Mutating a nanobody against a Kingella DUF695 protein

The target is a DUF695 domain-containing protein from Kingella: MRQKYPFFYLSTQTRDIRISVEPDRSPLDYFALEDIVARLYENGEDFVVLGYIPSAKYAQNHHYIQTTLEDDGNPQSRYLLETRIWEQNGDFKHYRTFAEFRPLMAEFKRFAELKTPTDLTQWEDVTAEFAD

The starting nanobody, numbered sequentially along its chain, is: DVQLQESGGGSVQAGGSLTLSCTASGLVYGFLFMGWYRQAPGKERELIATIIGQTISVYKDSVQGRFIITRDNTGDNTKSTVTLQMNRLKPEDTAVYYCNTYVARKHSETWGQGTRVTVSS

The two are predicted to dock like this:
């Protein structure tokens, strides 16, 4: 019963999906990911988290990206987008921004390709809000 | 506020089994991570097992295949119980085991008081 690494996980209020990364790649079906995020409104889900776990050592200290329904009263801003980024020194940074659906999905795609977000200088650094 | 209630633990001979339980209450949206750390005397606290969401379990290599973490799937997002079944225990598993829960949307992390496990040779 040995866990296979690395893997992505997708977690919502009601669903968990473990996605093993094969050595020769294609880790995610982007159409399925888009469908899950798009249905967030229809299903009353509170969040979607996409995380990457390269080994058991990093289970708590791993990169992830997440989105939630925005409750800011602005009908043009639909999604709150957050990411936690592991730094080489073992510390984390946590960033937050607002996004429309297409830019949001572009950032999820970048994460699935193990790329950094498009332009973190436009995101709010909210690291201080976390206890750990 | 999230509150944790731990149970289980105690002393056992090498090769034996123990079950730890942790019930989190006060959750509004449910948890993102829930699991156990342990700390042996003179060592740093280490993560040994976590459930992400409802069903995705992750284990430290040294306990993989011996420990089983499960979550109660009642569908109640205000209370959750996670169980750690520890099999084929070894003296090196002797430690204080801490339940931990993290609710990402609330930026909330809660620790249990710790449960002592002693494995004699």
């Amino acid at each position: 019963m040995r866990q296979k690494y690395p893997f992505f996980y997708l977690s919502t209020q009601t669903r968990d999906i473990r996605i093993s990364v094969e050595p020769d790649r294609s880790p995610l079906d982007y159409f399925a990911l888009e469908d899950i995020v798009a249905r967030l409104y229809e299903n009353g889900e509170d969040f979607v988290v996409l995380g990457y776990i390269p080994s058991a050592k990093y289970a708590q200290n791993h990169h992830y990206i997440q989105t939630t329904l925005e409750d800011d009263g602005n009908p043009q801003s639909r999604y709150l987008l957050e990411t936690r980024i592991w730094e080489q020194n073992g510390d984390f940074k946590h960033y937050r921004t607002f996004a429309e659906f297409r830019p949001l999905m572009a950032e999820f795609k970048r994460f699935a390709e193990l790329k950094t977000p498009t332009d973190l200088t436009q995101w709010e650094d909210v690291t201080a809000e976390f206890a750990d | 506020d999230v509150q944790l209630q731990e149970s289980g633990g105690g002393s056992v001979q090498a090769g034996g089994s123990l079950t730890l339980s942790c019930t989190a209450s006060g959750l509004v949206y449910g948890f993102l991570f829930m699991g156990w750390y342990r700390q042996a005397p003179g060592k740093e606290r280490e993560l040994i097992a976590t459930i992400i969401g409802q069903t995705i379990s992750v284990y430290k290599d040294s306990v993989q295949g011996r420990f089983i973490i499960t979550r109660d799937n009642t569908g109640d997002n205000t209370k959750s119980t996670v169980t750690l079944q520890m099999n084929r225990l070894k003296p090196e598993d002797t430690a204080v085991y801490y339940c931990n829960t993290y609710v990402a949307r609330k930026h909330s992390e809660t620790w249990g008081q710790g449960t002592r496990v002693t494995v004699s040779s």

All structures and effects described here are computed predictions, not measurements, and real binding may differ.

What F33I/A104P does to predicted binding is weaken it. In the starting binder, F33 in CDR1 rests against target H62, and A104 in CDR3 grazes target Q66. The mutant cannot be placed reliably on the target, so there are no new contacts to interpret, and neither mutation can be blamed alone. The starting design remains the parent sequence.

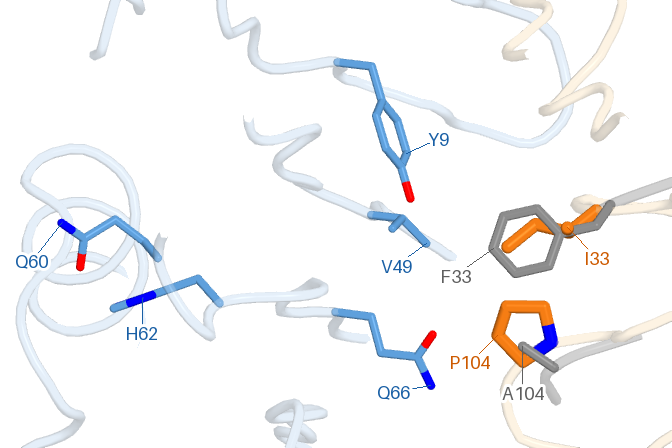
F33I/A104P is shown with old side chains in gray, new ones in orange, and target Y9, V49, Q60, H62 and Q66 in blue. Each close-up shows one of several predicted models, with close polar atoms joined by dashes; the text counts only contacts that most of the models share.

When introduced into this binder, Q54R improves predicted binding. Glutamine and arginine at this CDR2 position make the same backbone hydrogen bond to target D16, so the contacts do not explain the gain, though a positive charge near that aspartate may help. Q54R joins the parent sequence.

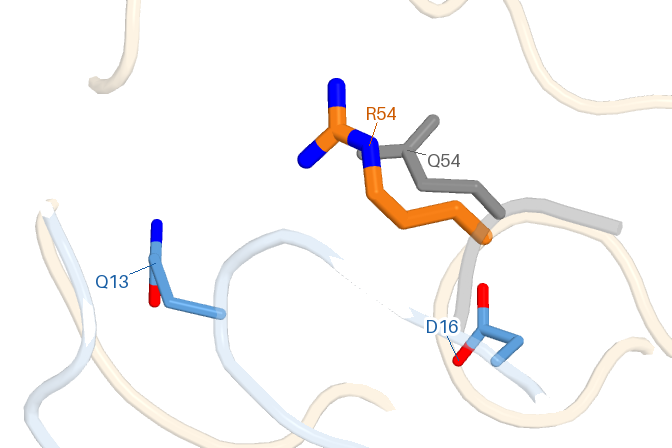
Q54R is shown with target Q13 and D16.

For I52L/V58T, the expected change in binding is a large decrease. In the parent's CDR2, I52 lies against target Y9 and I53, and V58 against target M1 and Q3. The mutant has no dependable pose. Leucine branches differently from isoleucine, and threonine replaces a methyl with a hydroxyl, so either could disturb packing. Neither is kept.

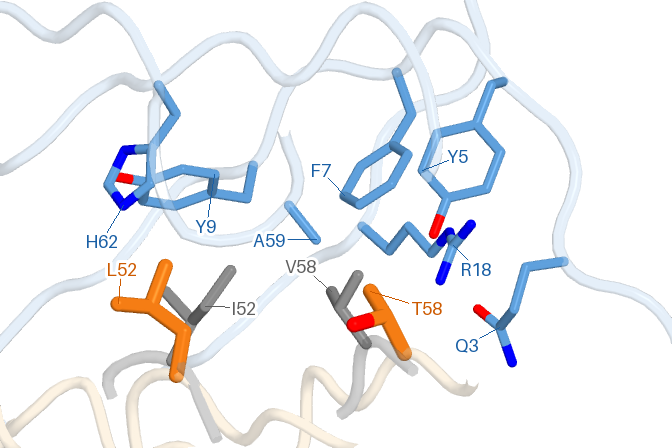
I52L/V58T is shown with target Q3, Y5, F7, Y9, R18, A59 and H62.

Taken alone, the F33I mutant is predicted to bind more tightly than the parent sequence. In this parent, F33 has no stable partner, whereas I33 packs against target Q60. The binder also shifts, bringing its T50, I56 and V58 against target A59, Y9 and Y5, respectively. The smaller side chain may let CDR2 settle more snugly. F33I is carried forward.

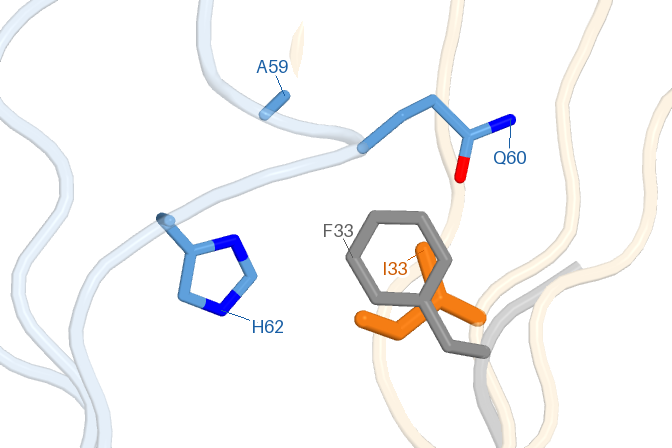
F33I is shown with target A59, Q60 and H62.

With G53K, predicted affinity is badly compromised. G53 in CDR2 only brushes target S11 and D16, and the mutant finds no convincing placement. Light contact need not mean spare room: lysine may crowd the target, or the loop may need glycine's unusual backbone freedom. G53 stays.

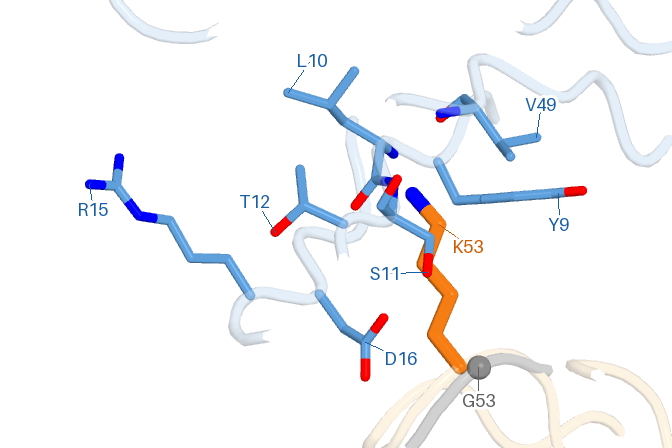
G53K is laid onto the parent's pose, with nearby target residues including Y9, S11 and D16.

R54G, applied to this binder, is expected to yield a much looser complex. Binder R54 now hydrogen-bonds to the backbone of target Q13, besides its own backbone bond to target D16. With glycine, the pose becomes uncertain. Removing the side chain would forfeit the Q13 bond and may leave the loop more flexible than either glutamine or arginine does. R54 is retained.

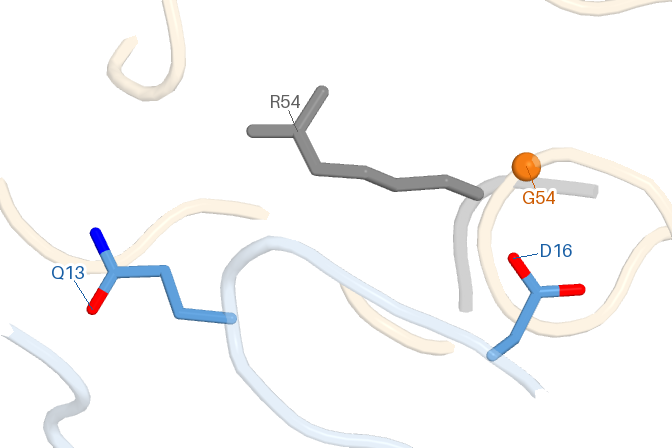
R54G is shown with target Q13 and D16.

What I33M/T50S does to modelled binding is weaken it greatly. Binder I33 touches target Q60, while M33 meets target H62 instead. In CDR2, T50 packs against target A59 and Q60, but S50 holds no lasting contact. Also lost are the backbone hydrogen bond from binder S57 to target R18 and the salt bridge from binder R105 to target E82. Either mutation could be responsible, and both are dropped.

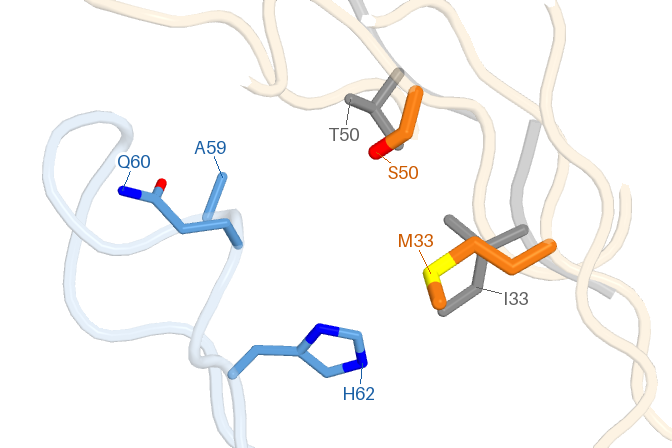
I33M/T50S is shown with target A59, Q60 and H62.

When introduced into the parent sequence, T50A severely impairs predicted binding. Alanine gives up threonine's packing against target A59 and Q60. Binder V58 also leaves target Y5 and A56, and binder R105 loses its salt bridge. Since neither serine nor alanine maintains contact here, the site probably needs threonine's full branched shape. T50 stays.

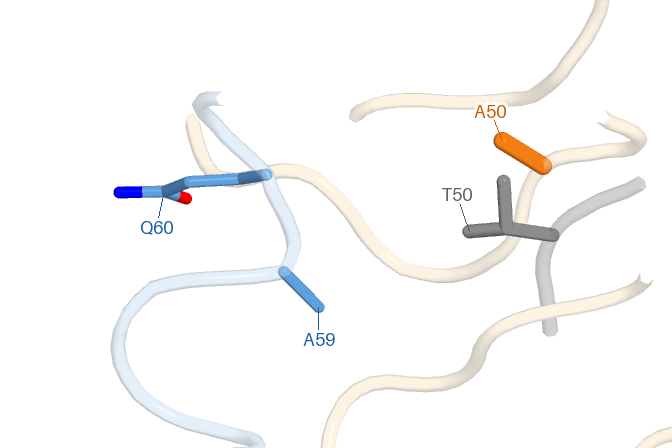
T50A is shown with target A59 and Q60.

For G35V, the computed change in binding is a steep decrease. G35 in CDR1 only skims target Q60. Valine packs against it, but the hydrogen bonds from binder N100 to target Q60 and from binder Y102 to target Y64 disappear. The added bulk seems to make its contact by displacing more useful ones. Glycine is kept.

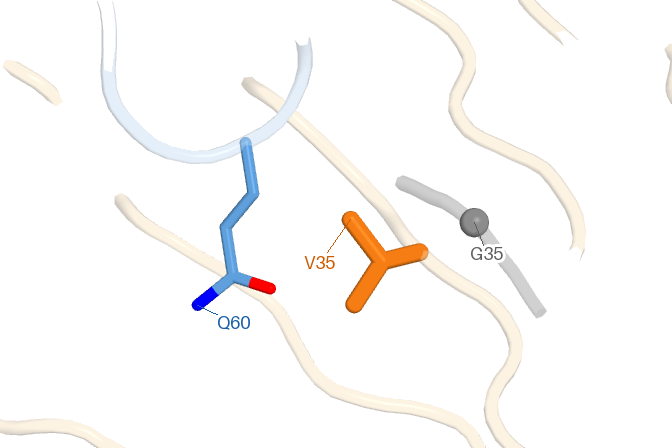
G35V is shown with target Q60.

Taken alone, the Y59H mutant is predicted to bind far less tightly than the parent sequence. Y59 in CDR2 makes only glancing contact with target Y5 and A56, yet the mutant has no reliable pose. Such faint contacts do not explain the loss; perhaps tyrosine supports the binder's own fold. Y59 remains.

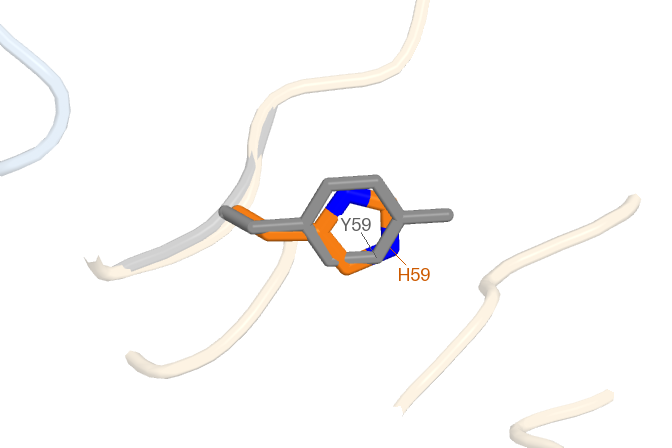
Y59H is laid onto the parent's pose, with no target residue close enough to draw.

With F31V/Y59M, expected affinity is compromised. F31 in CDR1 spans target Y9, S11, F47 and V49, whereas the shorter valine reaches only F47 and V49. Binder M59, like the tyrosine, hardly meets the target. Binder N100 gains a backbone hydrogen bond to target Q60, but binder S57 and R105 lose their links to target R18 and E82. Reduced coverage is a plausible cause, although this pair cannot separate the mutations. Neither is kept.

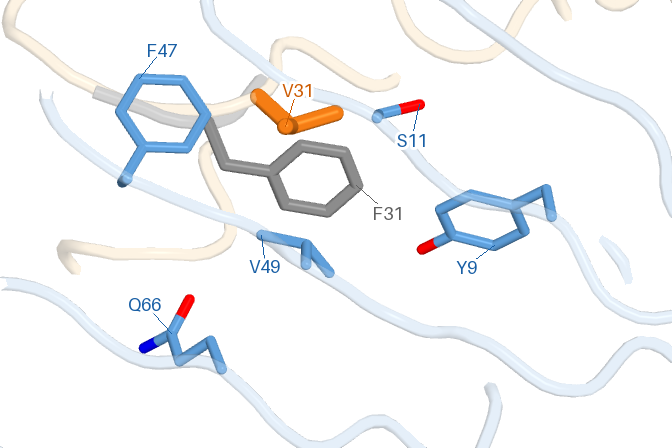
F31V is shown with target Y9, S11, F47, V49 and Q66.

G35P/Y59F, applied to the parent sequence, yields a much looser binder in the prediction. Both original residues touch the target only lightly, and the mutant cannot be positioned with confidence. Proline restricts the backbone and removes its amide hydrogen, while phenylalanine lacks tyrosine's hydroxyl. Either could unsettle the binder, and the parent sequence stands.

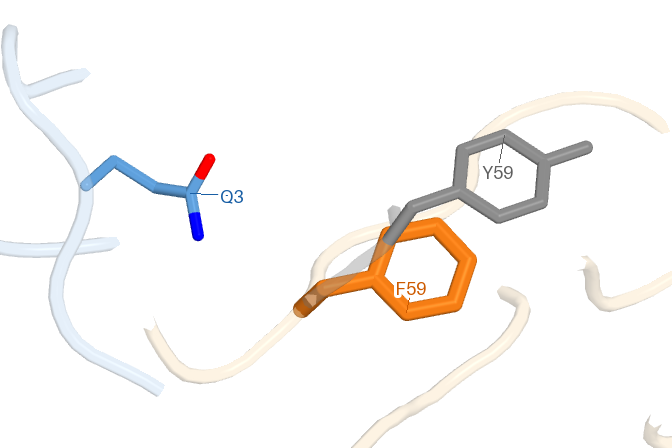
Y59F is shown with target Q3.

What Y29S/A104P does to predicted binding is strengthen it. Serine in CDR1 gives up Y29's packing against target D46, while proline, like alanine, rests on target Y64. The gains lie elsewhere: binder G35 and N100 form backbone hydrogen bonds to target Q60, and the binder's framework Y37 hydrogen-bonds to target N61. Proline may stiffen CDR3 usefully, or serine may free CDR1 to move. A104P also appeared in the unfavorable first mutant, so context may matter, and neither mutation earns sole credit. Both are carried forward.

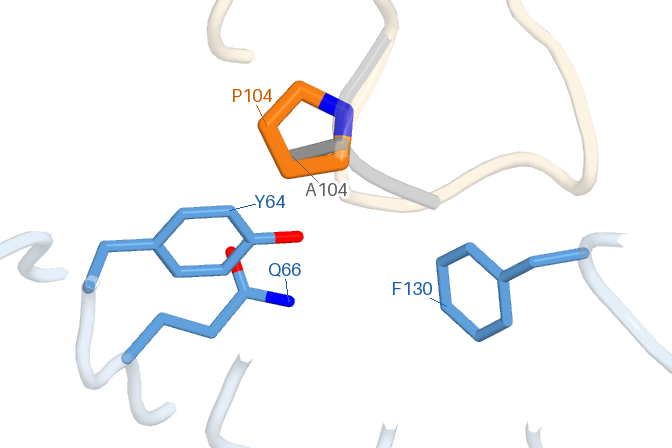
A104P is shown with target Y64, Q66 and F130.

When introduced into this binder, Y102E/R105M improves modelled binding. In CDR3, Y102 packs against and hydrogen-bonds to target Y64, whereas E102 forms a salt bridge with target R84. R105 gives up its salt bridge to target E82, and the flexible, nonpolar M105 lies against target F47 and Q66. Binder H107 gains packing with target E82 and V126 and a hydrogen bond to target E129, though binder Y37 loses its bond to target N61. The loop appears to relocate its charge pairing while adding packing. The mutations enter the parent sequence together.

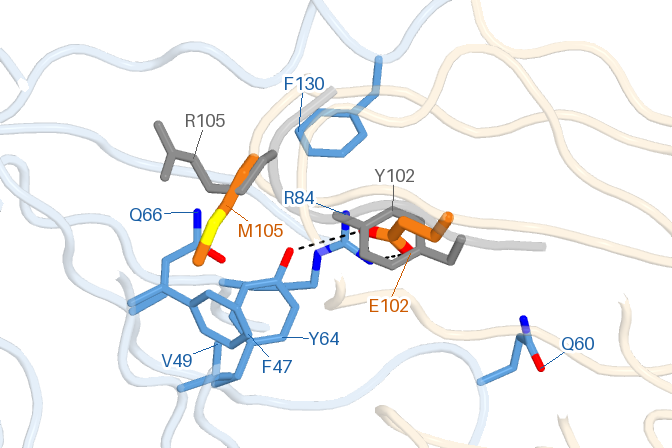
Y102E/R105M is shown with target residues including F47, Y64, Q66 and R84.

For F31V, the predicted change in binding is a decrease. Valine again keeps target F47 and V49 but misses Y9 and S11. Binder M105 picks up target T68, while binder T55 loses a hydrogen bond to target D16 and binder H107 leaves target V126. With the mutation now isolated, the broad aromatic ring looks valuable in itself. F31 stays.

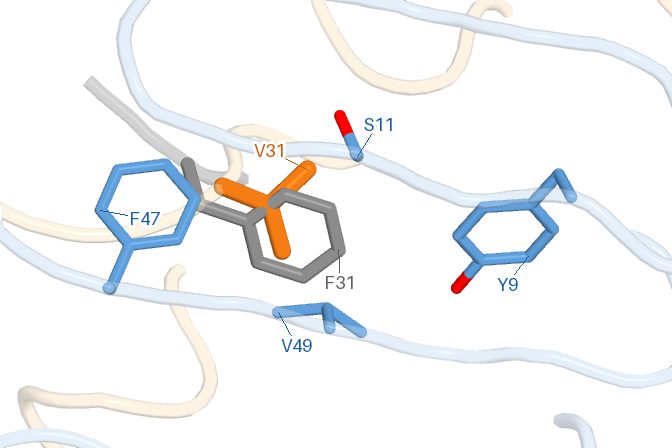
F31V is shown with target Y9, S11, F47 and V49.

Taken as a pair, G35Q/P104G is expected to give far weaker binding than the parent sequence. Glutamine loses G35's backbone hydrogen bond to target Q60, and G104 merely grazes target Q66 where proline packed against target Y64. Binder F31 comes away from target Y9, S11 and F47. New packing of binder L32 on target V49, and of binder M105 on target T67 and T68, does not compensate. Crowding at position 35, a floppier CDR3, or both may be responsible. Neither mutation is kept.

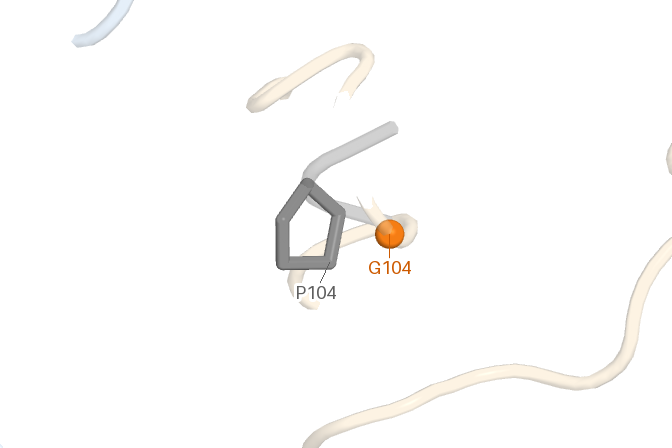
P104G is shown with the parent laid onto the mutant's pose and no target residue close enough to draw.

The best design overall carries Y29S/F33I/Q54R/Y102E/A104P/R105M. Its interface is modelled with confidence, and it is predicted to bind far better than the starting nanobody.

Its sequence is: DVQLQESGGGSVQAGGSLTLSCTASGLVSGFLIMGWYRQAPGKERELIATIIGRTISVYKDSVQGRFIITRDNTGDNTKSTVTLQMNRLKPEDTAVYYCNTEVPMKHSETWGQGTRVTVSS

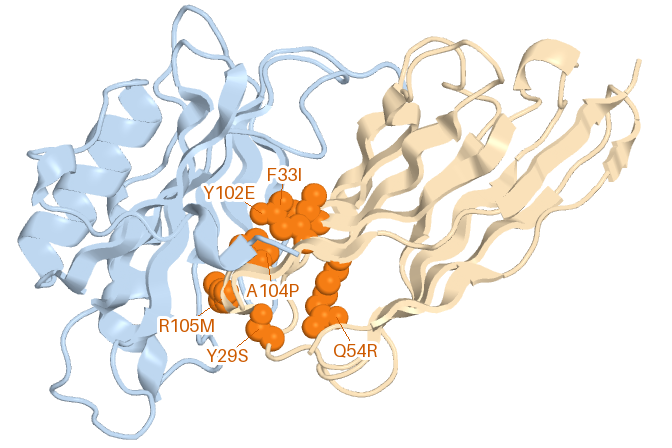
The whole final complex is shown with the target in pale blue, the binder in pale orange, and side chains that differ from the start as orange spheres.

The predictions favor a binder that closely surrounds target Q60, using I33, G35, Y37, L47, T50 and N100. Isoleucine is preferred to phenylalanine at binder position 33 when changed alone, threonine suits 50, and glycine suits 35. The largely hydrophobic target surface around Y9, F47 and V49 favors a broad ring at binder position 31. Binder I52 and I56 also cover target Y9, and binder V58 packs against target Y5, F7, A56 and A59.

In CDR2, the favored arrangement has the backbone of R54, T55 and S57 hydrogen-bonding to target D16 and R18. In CDR3, it combines an acidic E102 facing target R84, P104 on target Y64, a nonpolar M105 on target F47 and Q66, and H107 among target E82, V126, E129 and F130. The support for binder S29, E102, P104 and M105 comes only from paired mutations.

The predictions argue against adding bulk at binder G35 or G53, trimming F31, T50 or R54, changing I52 and V58 together to leucine and threonine, or replacing Y59, however little that tyrosine seems to touch the target.